# Nanobody variants against a GYD domain

The target was a GYD domain superfamily protein from unclassified Chloroflexota.

Target sequence: MAIYILLGTLTDEGAENLRVNPDWIGELNRDLEVMGVKMLSQYAVLGPYDIVSLIEAPDNKSVIRVSTELTLRGSLKITTLPAMPIEEYLATLR

Starting nanobody, numbered sequentially along the chain: QVQLVESGGGLVQAGGSLRLSCAASGSDRRLSRMGWYRQAPGKQRELVAAIFISGFLHYADSVKGRFTLSRDNAKNTVYLQMNSLKPEDTAVYYCNVRTRRSYWGQGTQVTVSS

Predicted starting complex, target first:
């Protein structure tokens, strides 16, 4: 299992989905978990992105599968950052 | 807006087979997910199988290898082929499809006798 940060931008469709059904994001998150990723935390944010999600996934293939599903649904555009806990990174420097 | 027509349930002996179908109509949007849930008396509704817009298939552990979900996109129809049925599979099976909202079928009874 590895950590990934998903930087999401709502499309016009995605924004409309949230407007008509605010529960839509929770439903989406449950679908992603069925696809094999774990949602660790999620934030509505300001700036060049709209929703930031911290997830745990077994490999890149799983994250690509999730990103592809979101793209085909037309609701979110995703930029993916493979990540590690900061202490793990600092340990590589010692 | 979305109407679901389920069929294929019934009574069958253990070890037998049934094929459920669910046709969705009334939507001009892509269906982001189609699948089946089931609910046995006194139990919570559980996800049995789902097919996602990308073609990803999910099965509950209790049905893996016995049930097969397939989709006909031209007809907006999903099929659940249920083989090697067990008494524990007895439940009302509900079709579920998702667009912006979730839509549910009326349910079809599946009864597996020992």
């Amino acid at each position: 299992m590895a950590i990934y940060i998903l930087l999401g931008t709502l499309t016009d469709e995605g924004a409309e989905n949230l407007r008509v059904n605010p529960d839509w994001i929770g439903e989406l998150n449950r679908d992603l978990e069925v696809m094999g990723v774990k949602m660790l935390s999620q934030y509505a944010v300001l700036g060049p992105y709209d929703i930031v999600s911290l997830i745990e996934a077994p490999d890149n293939k799983s994250v690509i599968r999730v990103s592809t599903e979101l793209t085909l649904r037309g609701s979110l555009k995703i930029t993916t950052l493979p990540a590690m806990p900061i202490e793990e990174y600092l340990a590589t420097l010692r | 807006q979305v109407q679901l027509v389920e069929s294929g349930g019934g009574l069958v002996q253990a070890g037998g087979s049934l094929r459920l179908s669910c046709a969705a109509s009334g939507s001009d949007r892509r269906l982001s997910r189609m699948g089946w849930y089931r609910q046995a008396p006194g139990k919570q509704r559980e996800l049995v199988a789902a097919i996602f817009i990308s073609g990803f298939l999910h099965y509950a552990d209790s049905v893996k290898g016995r049930f097969t979900l397939s989709r006909d996109n031209a007809k907006n129809t999903v099929y659940l082929q249920m083989n090697s049925l067990k008494p524990e599979d007895t439940a009302v099976y509900y079709c579920n499809v998702r667009t912006r909202r979730s839509y549910w079928g009326q349910g079809t009874q599946v009864t597996v006798s020992s």

All structures and binding outcomes here came from computational prediction, and none was measured.

## F52L/F56Y

With F52L/F56Y, the binder was expected to bind less tightly than the starting sequence, which remained the working design. In CDR2, F52 had rested against target D31, V34, M35 and E69, and the smaller leucine lost V34. Y56 kept the contacts with target M35 and R65, and added V34 through both packing and a backbone hydrogen bond. Poorer coverage by leucine may have outweighed that gain.

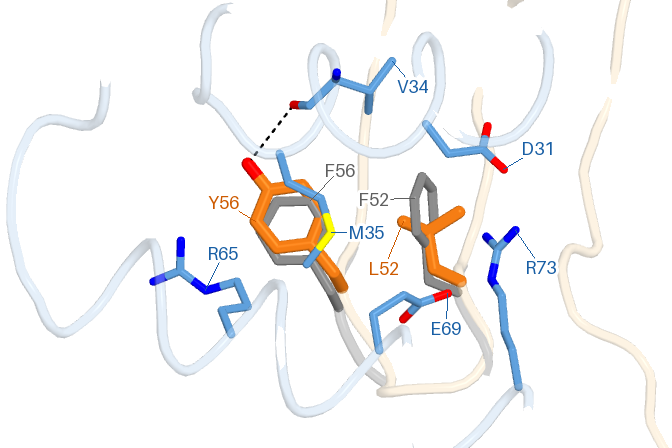
F52L/F56Y near target V34, M35 and R65, with old side chains gray, new ones orange and target residues blue. The close-ups each come from a single predicted structure, whose polar contacts are dashed; the discussion ignores those that don't recur across predictions.

## R33G/R101F

If tested, R33G/R101F was predicted to come out ahead, so it became the working design. Glycine in CDR1 gave up a salt bridge to target D31. In CDR3, phenylalanine traded a hydrogen bond to the backbone of target V20 for packing against V20 and N21. Covering the nonpolar valine plausibly helped, although neither swap was tried alone.

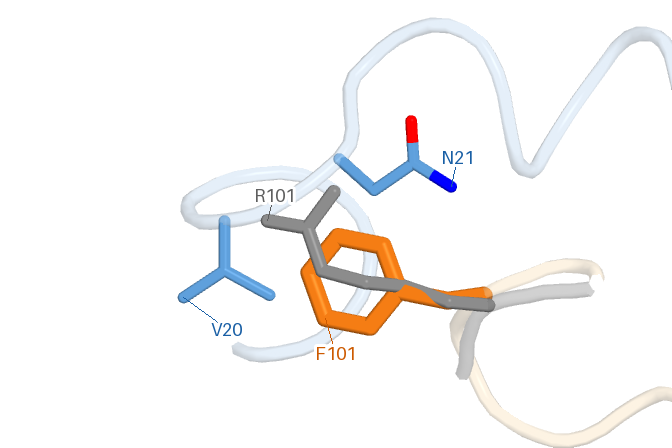
R101F beside target V20 and N21.

## F52V/F56W

The modelled effect of F52V/F56W on target engagement was a large reduction, and the pair was dropped. No reliable binding pose emerged. Shrinking one CDR2 side chain while enlarging the other may have spoiled the fit around target M35, which both phenylalanines had touched.

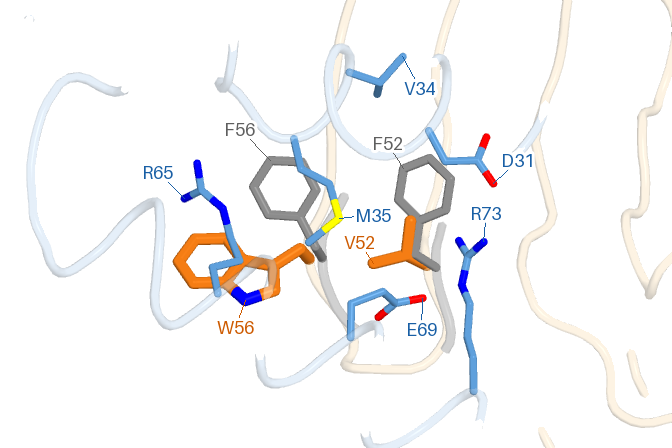
F52V/F56W with target D31, V34, M35, R65 and E69.

## D28T/T99G

The binder with D28T/T99G was predicted to outbind the working design, and replaced it. Position 28 in CDR1 had no lasting target contact before or after, and position 99 in CDR3 only grazed target W24 either way. The changes appeared next door: binder R30 gained contact with target E13, while binder R100 formed a salt bridge to E13 and packed against E16. Glycine may have let the loop settle, or removing an aspartate may have suited this acidic surface.

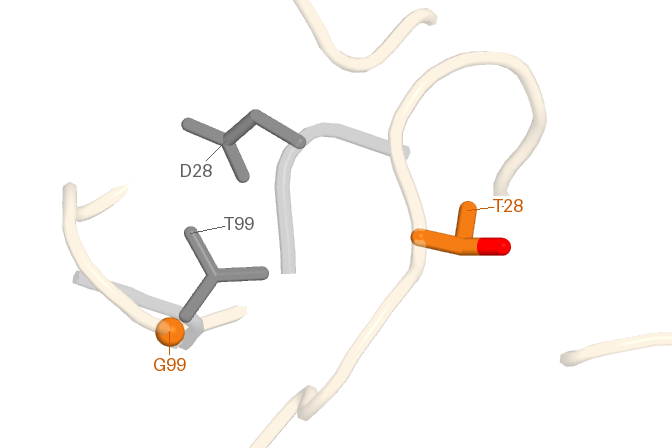
D28T/T99G, with no target residue near enough to draw.

## T28I/F56Y/S102E

Edited by T28I/F56Y/S102E, the binder was expected to bind about as strongly, and the working design stood. I28 stayed off the target, and Y56 kept target M35 and R65 but lost V34. In CDR3, S102 had brushed target E27. Glutamate there formed a salt bridge to target R30 but sat near the like-charged E27, while binder R98 came close to target R30. Attraction and repulsion may have cancelled.

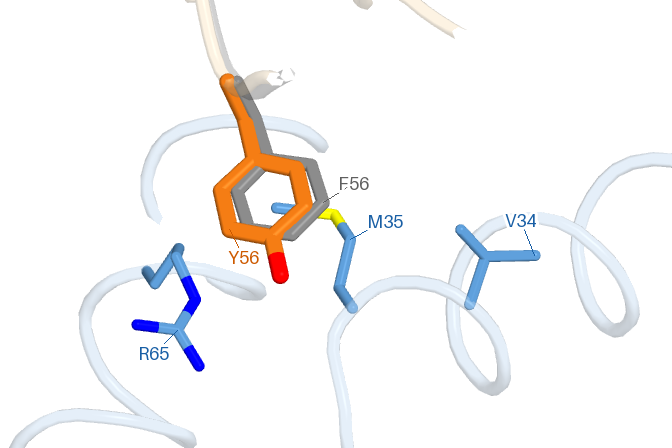
F56Y beside target V34, M35 and R65.

## S54P/R100K/S102R

With S54P/R100K/S102R, the binder was expected to bind far less tightly, and the variant was discarded. It had no dependable pose. In CDR2, S54 had hydrogen-bonded to target E69 through both side chain and backbone, and proline can donate neither bond. R100 had engaged target E13, E16, N17, V20 and N21, a network that lysine might struggle to keep. The share due to R102 was unknown.

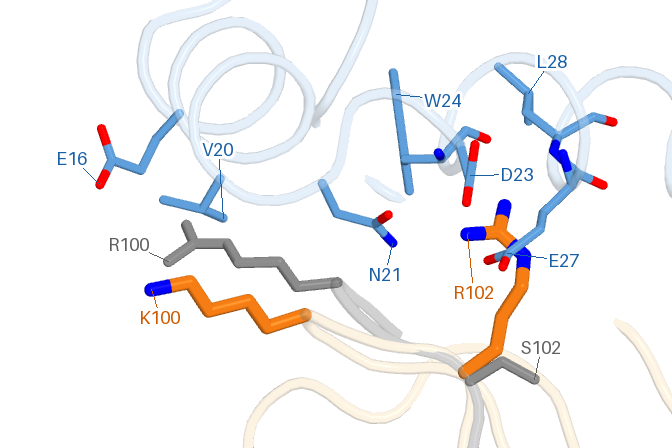
R100K/S102R laid onto the earlier design's pose, near target E16, V20, N21, W24 and E27.

## F52M/S102Y

In a test, F52M/S102Y was predicted to fall far behind the working design, which was kept. Methionine touched the same target residues as F52. Y102 added packing against target E27 and D31 and hydrogen bonds to D31 and R73, while binder R100 lost target E16. These contacts did not explain so large a drop, though a flexible methionine may fill the site less well than a rigid ring.

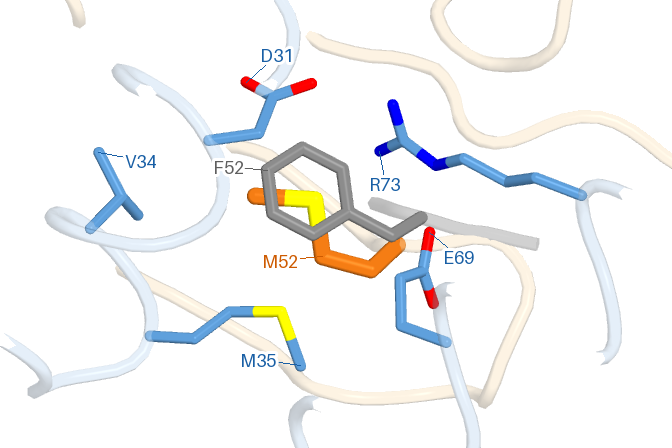
F52M among target D31, V34, M35 and E69.

## F52H/F56W

The computed effect of F52H/F56W was much weaker engagement, and neither swap was retained. The binder could not be placed with any certainty. Histidine offered a smaller, more polar ring to target V34 and M35. Tryptophan at 56 had now twice accompanied an unresolved pose, but each time alongside the loss of F52.

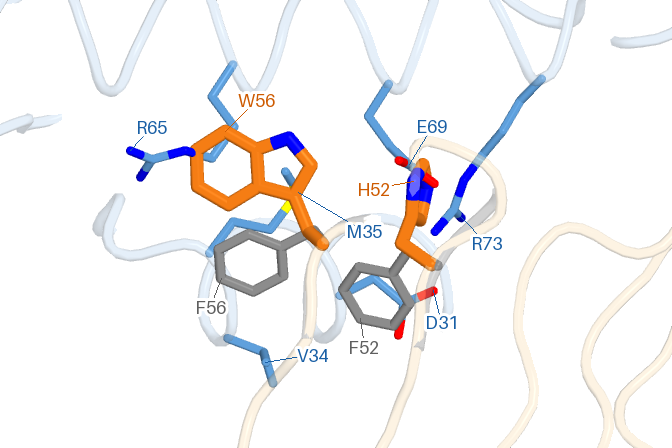
F52H/F56W laid onto the earlier design's pose, near target V34, M35, R65 and E69.

## F52Y/S54F

The binder with F52Y/S54F was predicted to underperform the working design badly, and was set aside. Y52 kept its neighbors and added a hydrogen bond to target D31. F54 abandoned the hydrogen bonds to target E69 and lay against R65 and T68. Nearby contacts shifted: binder S32 hydrogen-bonded to target E69 and R73, while binder I53 lost target L72. Losing the serine's hold on E69 was a plausible cost.

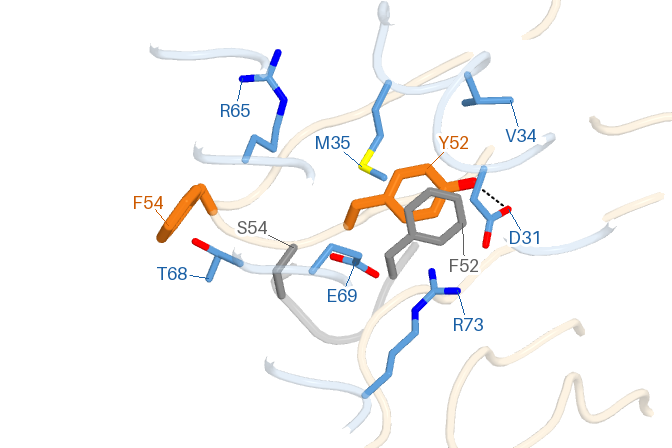
F52Y/S54F with target D31, M35, R65, T68 and E69.

## R29E/S102T

Once edited by R29E/S102T, the binder was expected to bind about as strongly, leaving the working design unchanged. Reversing the charge at CDR1 position 29 removed a salt bridge to target E13, and binder R30 and R100 also let go of E13. T102 gained a hydrogen bond to target E27, and binder R30 and R98 gained packing against target R73 and D31, respectively. The E13 contacts therefore seemed replaceable.

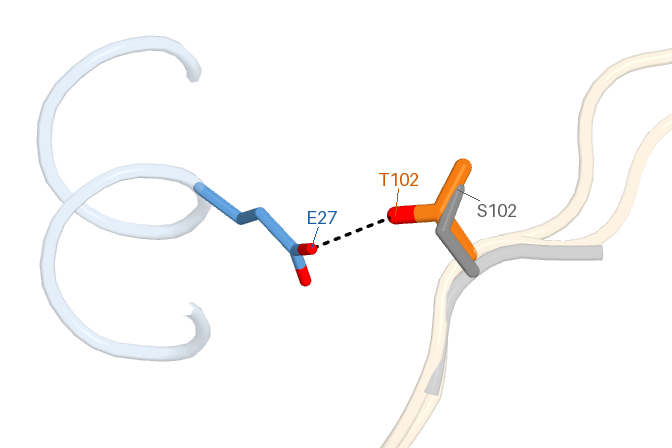
S102T beside target E27.

## F52P/R100K

With F52P/R100K, much looser binding was expected, and the variant was not kept. No trustworthy pose was found. Proline removed the ring covering target V34 and M35 and constrained the CDR2 backbone. Lysine lacked the broad, flat guanidinium group of R100, which had lain along target E13 to N21. Either change could have been responsible.

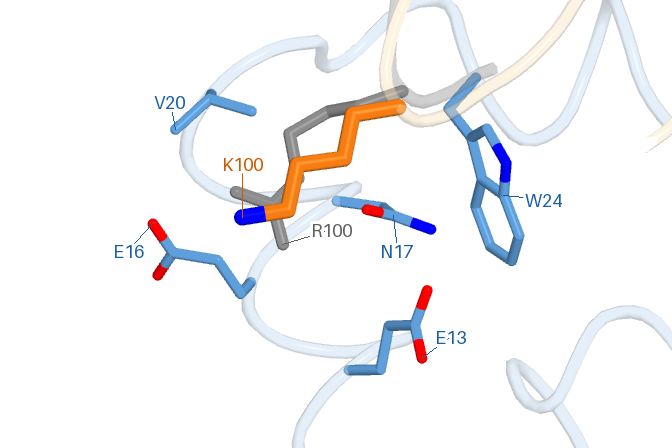
R100K with target E13, E16, N17, V20 and W24.

## R29I/S102Y

If tested, R29I/S102Y was predicted to trail the working design, which stayed in place. Isoleucine lost the salt bridge to target E13, binder R30 lost E13 too, and binder R100 lost target E16. Y102 leaned on target E27 and hydrogen-bonded to D31. Since R29E/S102T had tolerated similar losses, the bulky tyrosine was a reasonable suspect.

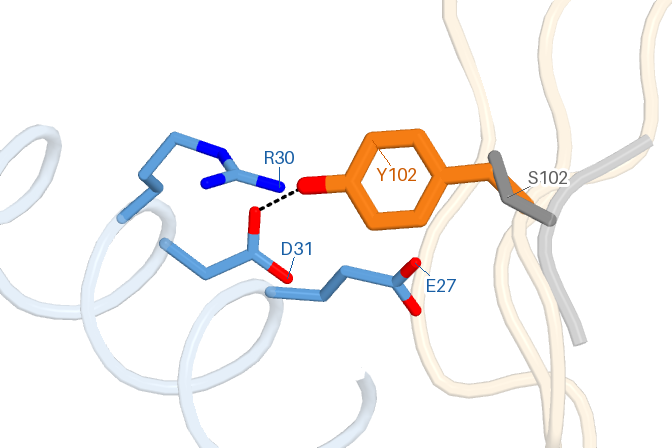
S102Y near target E27, R30 and D31.

## R30T/F56E

The predicted effect of R30T/F56E was sharply reduced engagement, so it was rejected. In CDR1, binder R30 had touched target E13 and hydrogen-bonded to the backbone of L72 and R73, whereas the short threonine only skimmed E13. E56 made scant contact with target M35 and R65 and formed no salt bridge to the arginine. That patch seemed to favor a ring over an opposite charge.

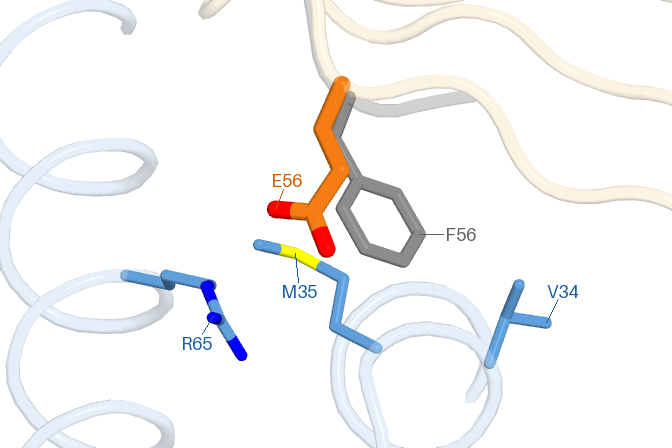
F56E near target V34, M35 and R65.

## S32D/F56Y/R98K

The binder with S32D/F56Y/R98K was predicted to outbind the working design, and took its place. In CDR3, R98 had formed a salt bridge with target D31, and lysine bridged both E27 and D31. In CDR1, D32 lay against target R73 as serine had, adding a complementary charge though no salt bridge. Y56 kept target M35 and R65 but lost V34. Better charge matching was a plausible source of the gain, but no swap was isolated.

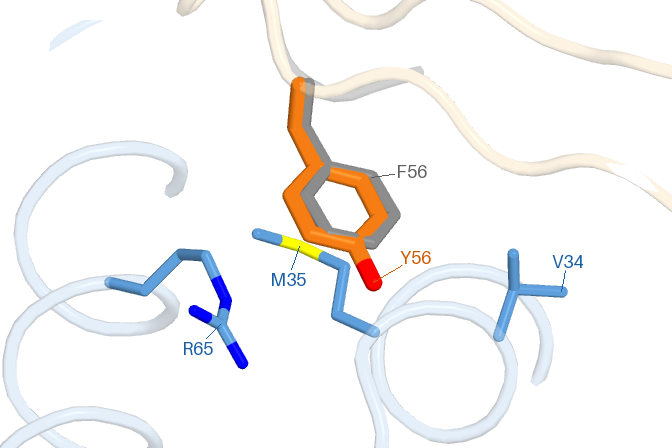
F56Y with target V34, M35 and R65.

## F52Y/Y56A

Edited by F52Y/Y56A, the binder was expected to bind far less strongly, and the working design held. Y52 again added a hydrogen bond to target D31, but alanine was too short to stay in touch with M35 and R65. Uncovering that patch probably hurt, and confining a hydroxyl beside D31 may have carried its own cost.

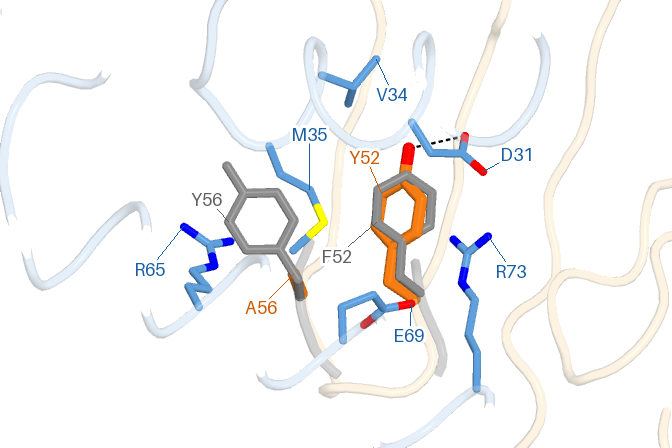
F52Y/Y56A with target D31, V34, M35, R65 and E69.

## D32H/H58R

With D32H/H58R, the binder was expected to bind much less tightly, and the pair was not adopted. H32 kept contact with target R73 and added a hydrogen bond to it, while R58 in CDR2 touched target V34 as histidine had. Binder R30 gained a salt bridge to target E13, and binder R100 lost target E16. The contacts left the drop unexplained, although removing the negative charge beside R73 may have contributed.

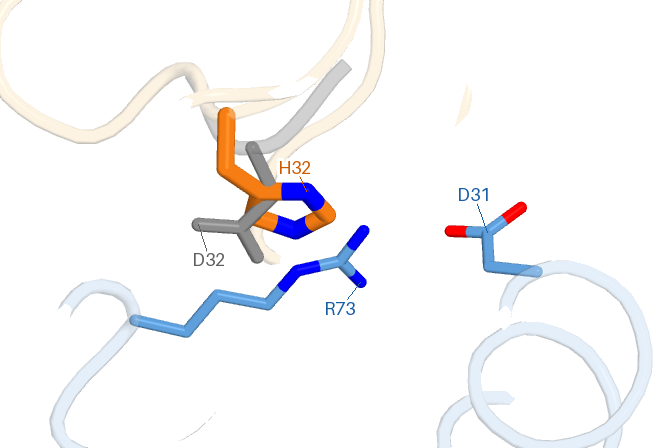
D32H beside target D31 and R73.

## What the predictions favored

The best design carried D28T, S32D, R33G, F56Y, R98K, T99G, R101F from the variants above. Its predicted binding was far better than at the start, and its interface was modelled with confidence.

Final sequence: QVQLVESGGGLVQAGGSLRLSCAASGSTRRLDGMGWYRQAPGKQRELVAAIFISGYLHYADSVKGRFTLSRDNAKNTVYLQMNSLKPEDTAVYYCNVKGRFSYWGQGTQVTVSS

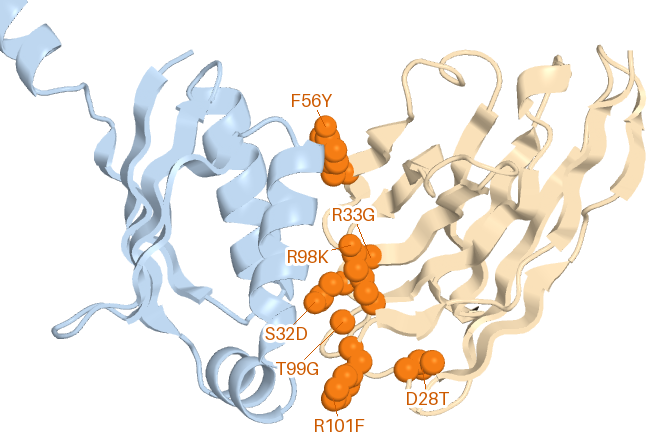
The whole final complex, with the target pale blue, the binder pale orange and side chains that differ from the start as orange spheres.

The predictions favored aromatic cover around target V34 and M35: phenylalanine at binder position 52 and tyrosine or phenylalanine at 56, flanked by H58 and framework L47. Every variant replacing F52 fared worse, though each carried another swap. Beside this patch, target E69 was best served by hydrogen bonds from binder S54 and the backbone of I53, while binder R30 held the backbone of target L72.

Elsewhere, the favored binder placed K98 between target E27 and D31, D32 beside target R73, R100 along target E13 to N21, and F101 over target V20 and N21. Neutral T28 and flexible G99 may have helped indirectly, and the salt bridges from binder positions 29 and 33 appeared dispensable.

The choices to avoid, all judged in combinations, were proline or phenylalanine at 54, alanine, glutamate or tryptophan at 56, lysine at 100, and tyrosine or arginine at 102, along with R30T and D32H/H58R. Extra hydrogen bonds often appeared in variants predicted to bind worse, so the models favored preserving the aromatic fit and matching local charge over simply adding polar contacts.